Mutations in a minibinder against a putative heat shock protein 15

The starting design is an 89-residue helical minibinder that lies against a putative heat shock protein 15 (HSP15) from Erythrobacteraceae. All structures and effects on binding described here are computed estimates, and none has been measured.

Target sequence: MNSTSGEEGTMRLDRLLVFLRFARTRSIAKAMILSGRMRLNSTRITKISCEVGVGDVLTLAYRGEICVARIEKLPDRRLSPSEAERAWSRMA

Starting design: MKDLLKEFERILKELEAEYYNNTTKALSGFLKSLKKLNKKRENGEKLSKDDKEDLQQFYDVVKGMAENDEKYKEIYEVMKKIVKIFQAQ

Predicted structure:
Amino acid sequence: MNSTSGEEGTMRLDRLLVFLRFARTRSIAKAMILSGRMRLNSTRITKISCEVGVGDVLTLAYRGEICVARIEKLPDRRLSPSEAERAWSRMA
Amino acid sequence: MKDLLKEFERILKELEAEYYNNTTKALSGFLKSLKKLNKKRENGEKLSKDDKEDLQQFYDVVKGMAENDEKYKEIYEVMKKIVKIFQAQ
């Protein structure tokens, strides 16, 4: 049988934002996407059906600042704060 | 604060009359949360770390909406005033 890598998959951005603790709820995550303040790989995104994979770069407002985050892994559940810190890396 | 929350709700109702979508649903959720935070303030409770993070996130989202669509500019101005009051304490 073949193997499946999480690095080849994608997931809904609104779920990723919650699981990595960028947003407390899916409703907030969807609002963040619709607000027009987010970029995925330098492209402005507004579509809530948007998906994201490992290696993608998000630009978002986080804790009052602009955060540029590279996604290091796709979580399958809401992570603890320490786990979430290891799932992405700040580029700027 | 109660007057600002009433103004937020009035503007939201006007937006909902024209634009029923995920954005106005999120604003309704923000209003519900802001009312809960105001109840804590009226009772003399300090906002928790989570409460402060939520408030900042609501602000950032509404700011983005207004930056990209003029129809959200009025509710953003009200949100700024609400956040200022919470931050003063």

The binder meets the target mainly through its third helix. At one end, binder D50 and D54 form salt bridges with target R24. In the middle, binder Q57 hydrogen bonds to the backbone of target F22, while binder F58 and V61 rest against a target helix carrying I28, A31 and M32. At the far end, binder D60, E67 and N68 make polar contacts around target S35, R37 and R44. Each step mutates the running best, which is initially this design, and is compared with it.

Step 1. D54N removes the charge from a helix 3 aspartate that lies against target R24 and forms a salt bridge with it. With D54N in place, predicted binding is weaker than for the running best. The variant cannot be placed reliably on the target, so its contacts are unknown. The starting arrangement may depend on the charge pair, and the mutation is dropped.

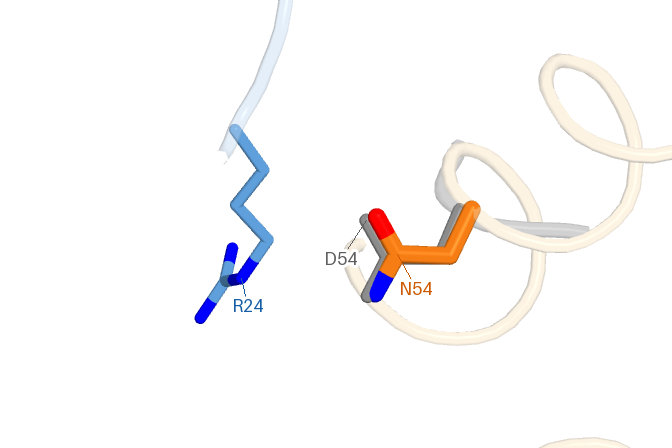
Binder mutation D54N beside target R24, with the old side chain in gray, the new one in orange and target residues in blue. Only one of the repeated predictions is pictured each time, with dashes for its possible hydrogen bonds; the text goes by what most predictions agree on, which may be fewer bonds.

Step 2. G64P puts a rigid proline late in helix 3, where the glycine only grazes target S35 and R37. Following G64P, the target is expected to be bound worse than by the running best. No dependable binding geometry emerges. Proline cannot donate a backbone hydrogen bond and may disturb the end of the helix, where the neighboring polar contacts form. The starting design remains the running best.

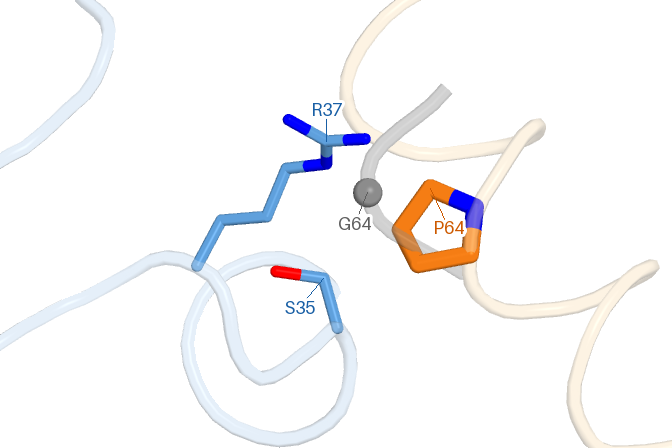
Binder mutation G64P with target S35 and R37.

Step 3. K25L replaces a helix 2 lysine that has no lasting contact with the target, and D54N again alters the salt bridge partner of target R24. For this variant, we would expect binding to be weaker than the running best's. Its position on the target is uncertain. D54N is already unfavorable alone, so the result says little about the leucine except that it provides no rescue. Neither mutation is kept.

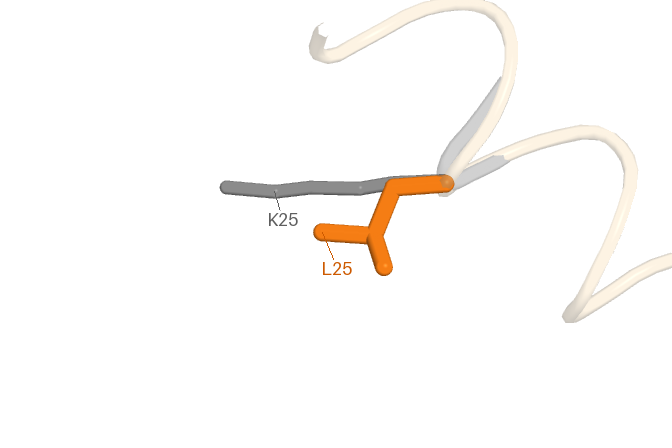
Binder mutation K25L, overlaid on the earlier design's pose, with no target residue near enough to draw.

Step 4. D54N and G64P are combined, changing both the aspartate paired with target R24 and the glycine near target S35 and R37. The binder carrying both is predicted to far outperform the running best. Its pose shifts, with N54 lying against R24 and hydrogen bonding to it, and P64 lightly touching R37. Binder N68 loses its hydrogen bond to the backbone of target S35, but helix 2 joins the interface as binder N22, K25 and A26 meet target L34.

Each mutation is unfavorable alone, so the gain belongs to the pair. Together they probably favor a seating that neither supports separately, in which helix 2 covers a hydrophobic side chain of the target. The double mutant becomes the running best.

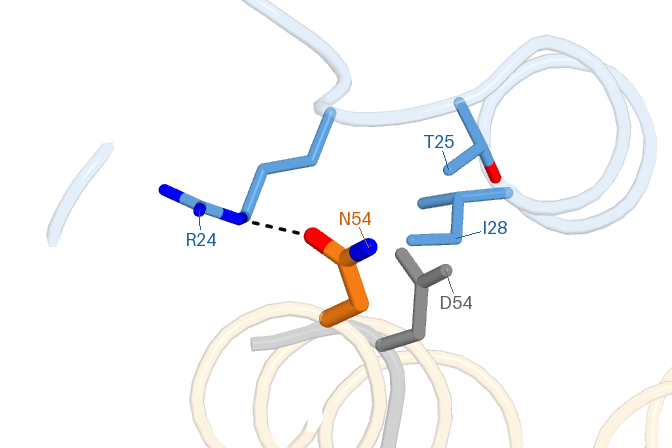
Binder mutation D54N with target R24, T25 and I28, the earlier binder overlaid on the variant's pose.

Step 5. N54Y and Q57D change neighboring turns of helix 3. N54 hydrogen bonds to target R24, while Q57 bonds to the backbone of target F22 and R24 and rests against R24 and I28. The computed effect on binding is strongly unfavorable. The binder adopts a different pose, with Y54 against target L34 and T46, bonded to the L34 backbone, and D57 against target I48. Losing both amides probably releases the hold on the R24 loop, although their contributions cannot be separated. Both mutations are dropped.

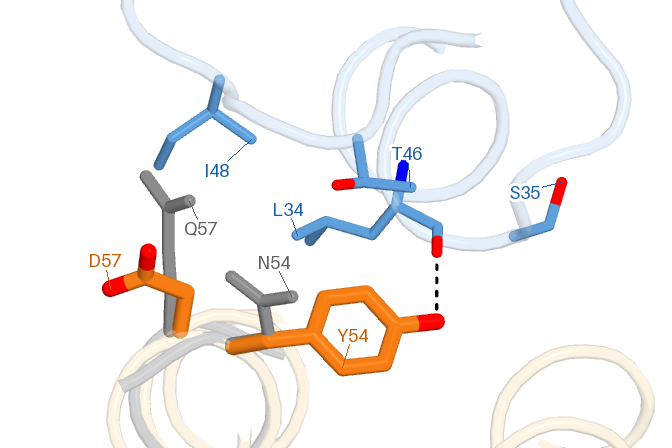
Binder mutations N54Y and Q57D with target L34, S35, T46 and I48, the earlier binder overlaid on the variant's pose.

Step 6. A26F enlarges a helix 2 alanine that sits against target A31 and L34. With A26F in place, modelled binding is much weaker than for the running best. The variant finds no well-defined position on the target. A methyl group allows the helices to approach closely, and a phenyl ring probably does not fit in the same space. A26 stays.

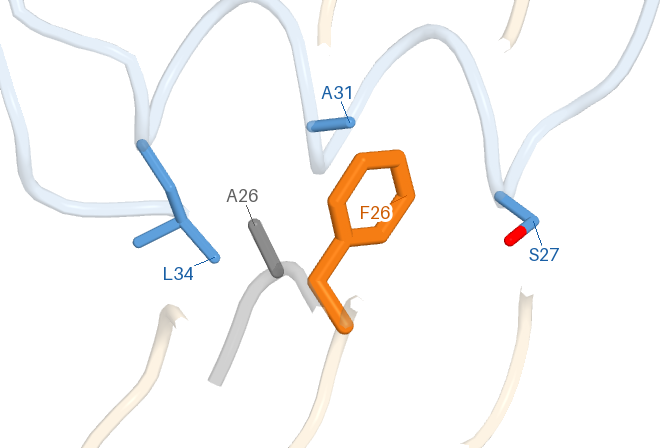
Binder mutation A26F with target S27, A31 and L34.

Step 7. N54W substitutes a large aromatic side chain for the asparagine that hydrogen bonds to target R24. Following N54W, the target is predicted to be bound far worse than by the running best. W54 lies against target R24 and I28, but the hydrogen bond is gone and binder Q57 no longer rests against R24. The added surface apparently does not make up for a compact polar contact, and the ring may crowd its neighbor. N54 is retained.

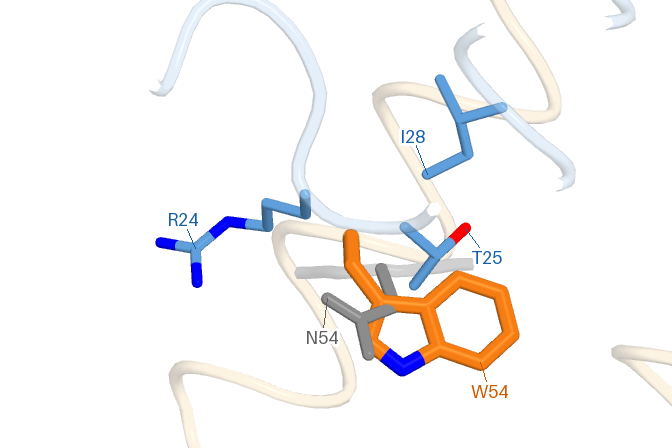
Binder mutation N54W with target R24, T25 and I28.

Step 8. Y20E, in a binder loop, and G29D, in helix 2, add negative charge at positions with no persistent target contact. For this variant, we would expect binding on par with the running best's. Neither new residue engages the target. Elsewhere, the backbone of binder V61 gains a hydrogen bond to target R37, while binder K25 and A26 lose touch with target L34. These changes may offset each other, and the running best is unchanged.

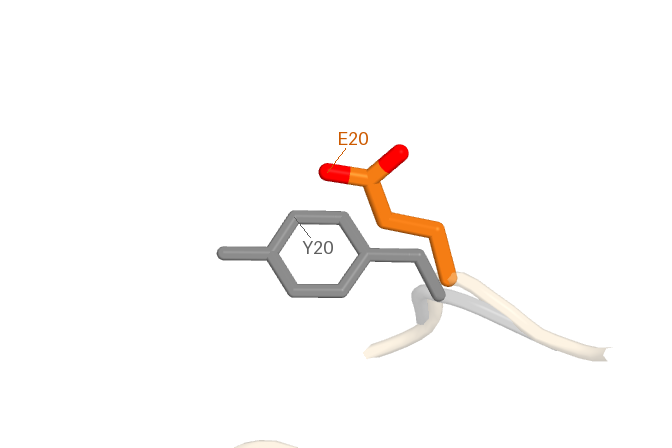
Binder mutation Y20E, with no target residue close enough to show.

Step 9. F58L shrinks the helix 3 side chain that covers target S27, I28 and A31. The binder carrying F58L is predicted to underperform the running best. L58 reaches only I28, and a new contact between binder N54 and target T25 does not compensate. The broad phenyl ring probably spans this face of the target helix better than a branched aliphatic group can. F58 stays.

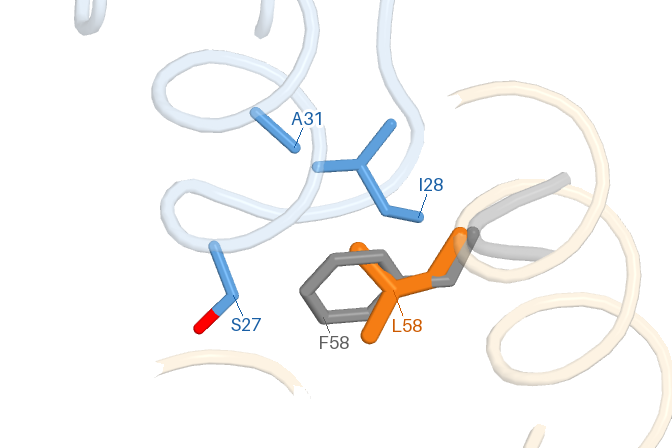
Binder mutation F58L with target S27, I28 and A31.

Step 10. S33E places a glutamate in helix 2, where the serine makes no sustained contact with the target. The computed effect on binding is favorable. E33 also stays clear of the target, so the contacts do not explain the gain. Glutamate may stabilize the binder's helix or complement the arginine-rich target from a distance, but both ideas are conjecture. S33E is carried forward with D54N and G64P in the new running best.

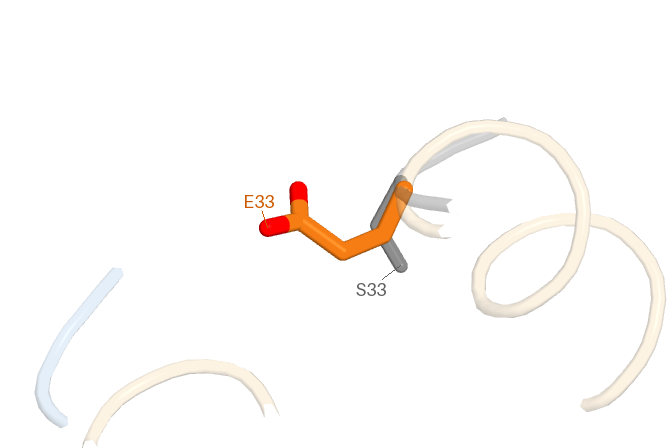
Binder mutation S33E, with no target residue within drawing range.

Step 11. E53P replaces a helix 3 glutamate that lies against target R24 and forms a salt bridge with it. With E53P in place, binding is expected to be much weaker than for the running best. The complex has no trustworthy arrangement. Besides removing the polar side chain, proline probably distorts the stretch of helix that presents binder D50, N54 and Q57 to R24. The mutation is dropped.

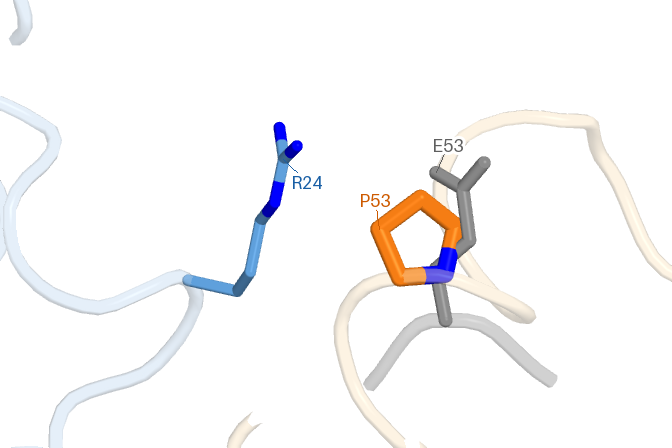
Binder mutation E53P with target R24.

Step 12. N22M puts a longer, hydrophobic side chain in place of the helix 2 asparagine that touches target L34. Following N22M, the target is predicted to be bound far worse than by the running best. M22 contacts target L34 and T46, but binder A26 loses its contact with target A31. The extra bulk may prop helix 2 away from its close fit, although this small change in contacts only partly explains so large a loss. N22 stays.

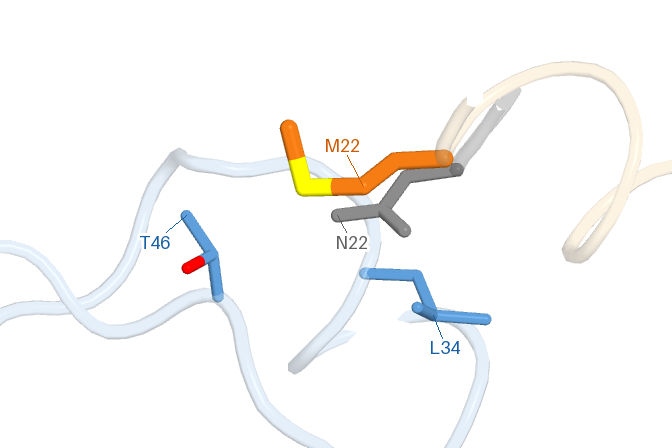
Binder mutation N22M with target L34 and T46.

Step 13. E53Q removes the charge from the glutamate paired with target R24 while preserving its size. For the E53Q variant, we would expect binding about equal to the running best's. Q53 still lies against R24, with a hydrogen bond replacing the salt bridge. The charge therefore appears dispensable, which suggests that the loss in step 11 comes from backbone distortion or from removing the polar contact altogether. The running best keeps E53.

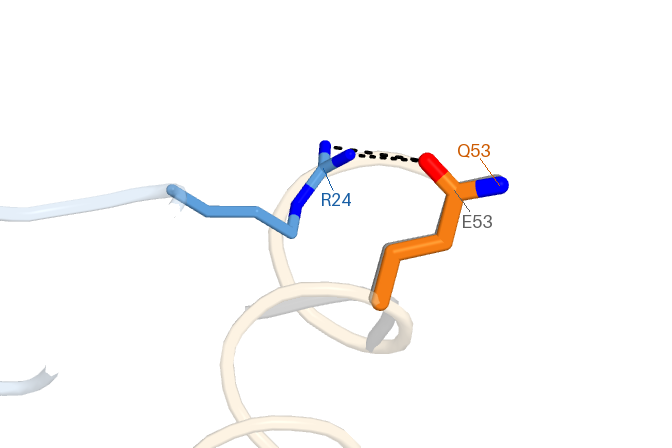
Binder mutation E53Q with target R24.

Step 14. D50E and N54Q each lengthen a helix 3 side chain by one methylene group. D50 forms a salt bridge with target R24, and N54 hydrogen bonds to the same arginine. The binder carrying both is predicted to fall far short of the running best. It cannot be positioned with any certainty. Since the functional groups are unchanged, their reach probably matters, though either mutation could be responsible. Neither is kept.

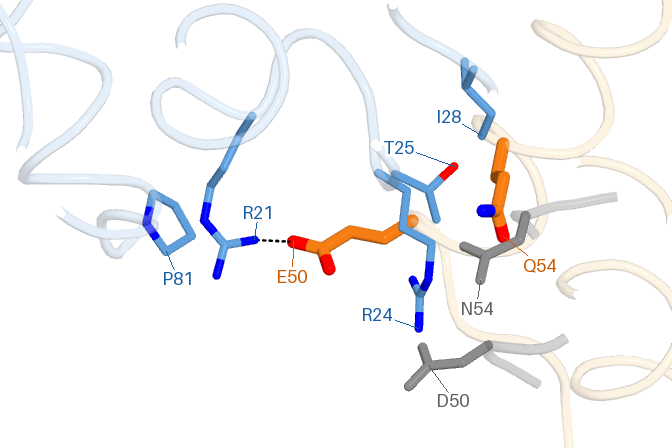
Binder mutations D50E and N54Q with target R21, R24, T25, I28 and P81.

Step 15. P64Q exchanges the proline resting against target R37 for a flexible polar residue. The computed effect on binding is strongly unfavorable, and the binder's placement becomes unclear. This agrees with step 4, since N54 again fares poorly without P64. The proline probably shapes the end of helix 3 to suit the shifted pose, and it is retained.

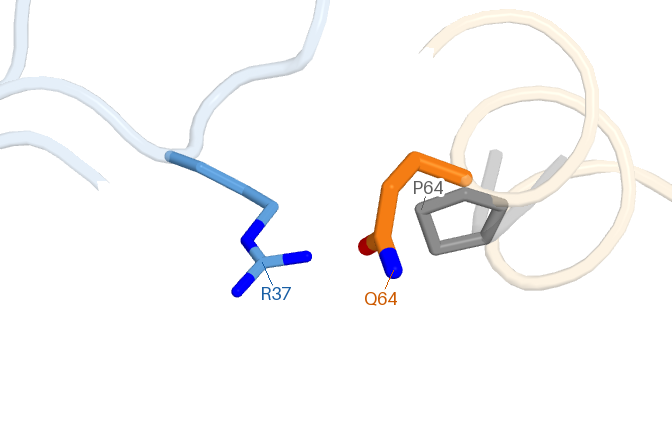
Binder mutation P64Q with target R37.

Step 16. N22L changes the helix 2 residue touching target L34, and P64K puts a positive charge at the position touching target R37. With both in place, predicted binding is much weaker than for the running best. No reliable pose results. Lysine may be repelled by R37, and leucine may crowd helix 2 as methionine seems to. Other single mutations at both positions are also unfavorable, so the loss cannot be assigned to either, and both are dropped.

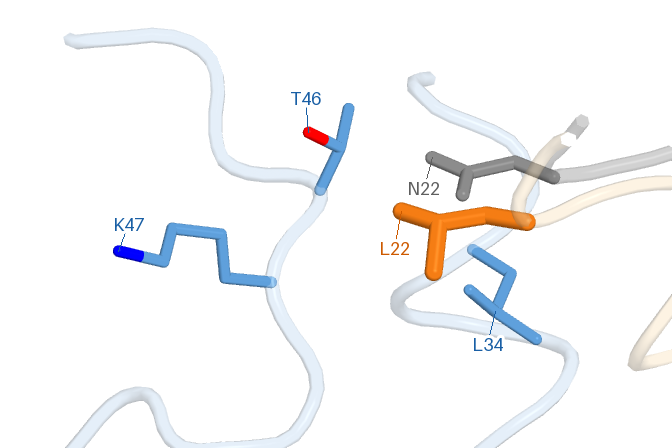
Binder mutation N22L, overlaid on the earlier design's pose, with target L34, T46 and K47.

Step 17. K25Q neutralizes the helix 2 lysine that lies against target L34. Following K25Q, the target is expected to be bound about as well as by the running best. Q25 maintains the contact, and binder N22 gains a hydrogen bond to the L34 backbone. The contact probably uses the aliphatic stem that lysine and glutamine share, leaving the charge unimportant. The running best keeps K25.

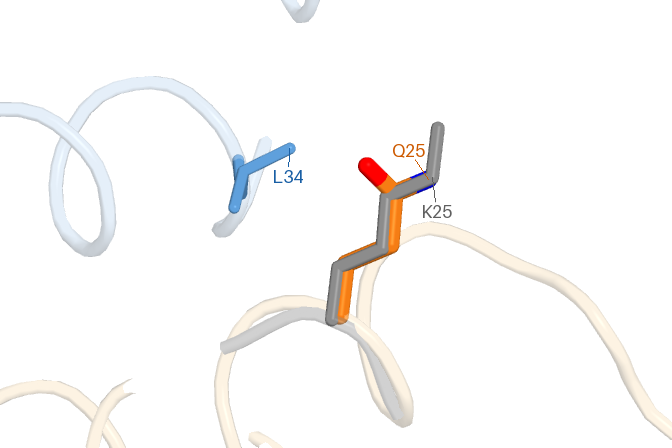
Binder mutation K25Q with target L34.

Step 18. D50E lengthens the aspartate paired with target R24, and N54D restores the original charge where asparagine hydrogen bonds to that arginine. For this variant, we would expect binding to be far weaker than the running best's. Both E50 and D54 form salt bridges with R24, yet binder A26 loses contact with target L34. More charge pairing may come at the expense of the helix 2 fit. D50E also appears in step 14 but is never tested alone, so its share of the loss is unknown. Neither mutation is kept.

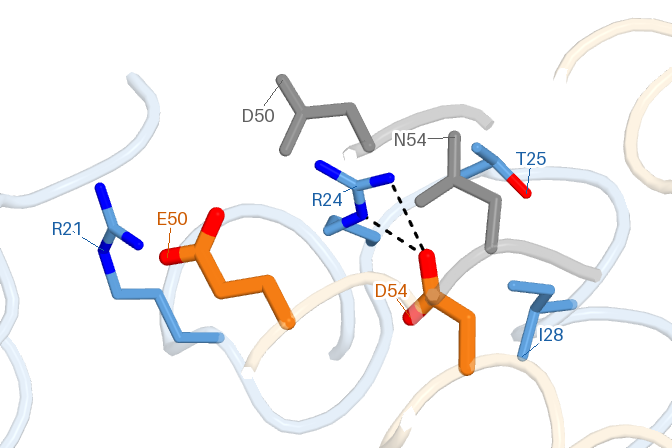
Binder mutations D50E and N54D with target R21, R24, T25 and I28.

The best design overall is that of step 10, which carries S33E, D54N and G64P and is predicted to bind far better than the starting design, with a confidently modelled interface.

Final design: MKDLLKEFERILKELEAEYYNNTTKALSGFLKELKKLNKKRENGEKLSKDDKENLQQFYDVVKPMAENDEKYKEIYEVMKKIVKIFQAQ

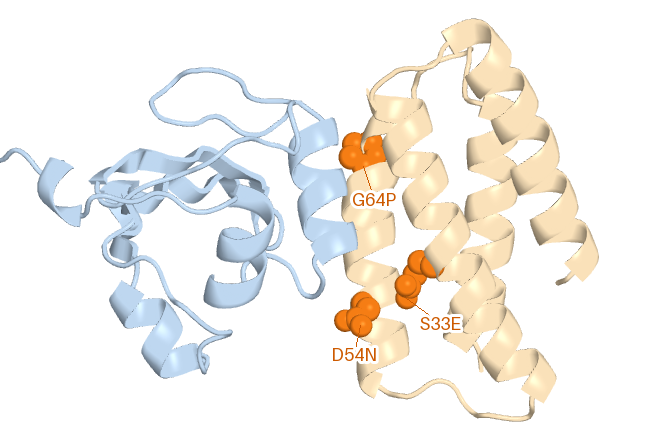
The final complex, with the target in pale blue, the binder in pale orange and side chains that differ from the start as orange spheres.

The predictions favor a binder that surrounds target R24 with polar side chains on an unbroken helix. These are a short acid at binder position 50, glutamate or glutamine at 53, asparagine at 54, and glutamine at 57 reaching the target backbone. Along the target helix, they favor phenylalanine at 58 over S27, I28 and A31, with V61 against target A31 and M32 and M65 against target S35, although those last two binder positions are untested. Proline at 64, beside target R37, is favored in combination with N54. Helix 2 completes the interface around target L34 with asparagine at 22, lysine or glutamine at 25 and a small alanine at 26, while glutamate at 33 helps without direct contact.

The predictions disfavor bulkier residues at binder positions 22, 26 and 54, leucine at 58, proline at 53, and separating N54 from P64. They also disfavor the paired changes that lengthen or add acids around target R24, where a close fit appears to matter more than additional salt bridges.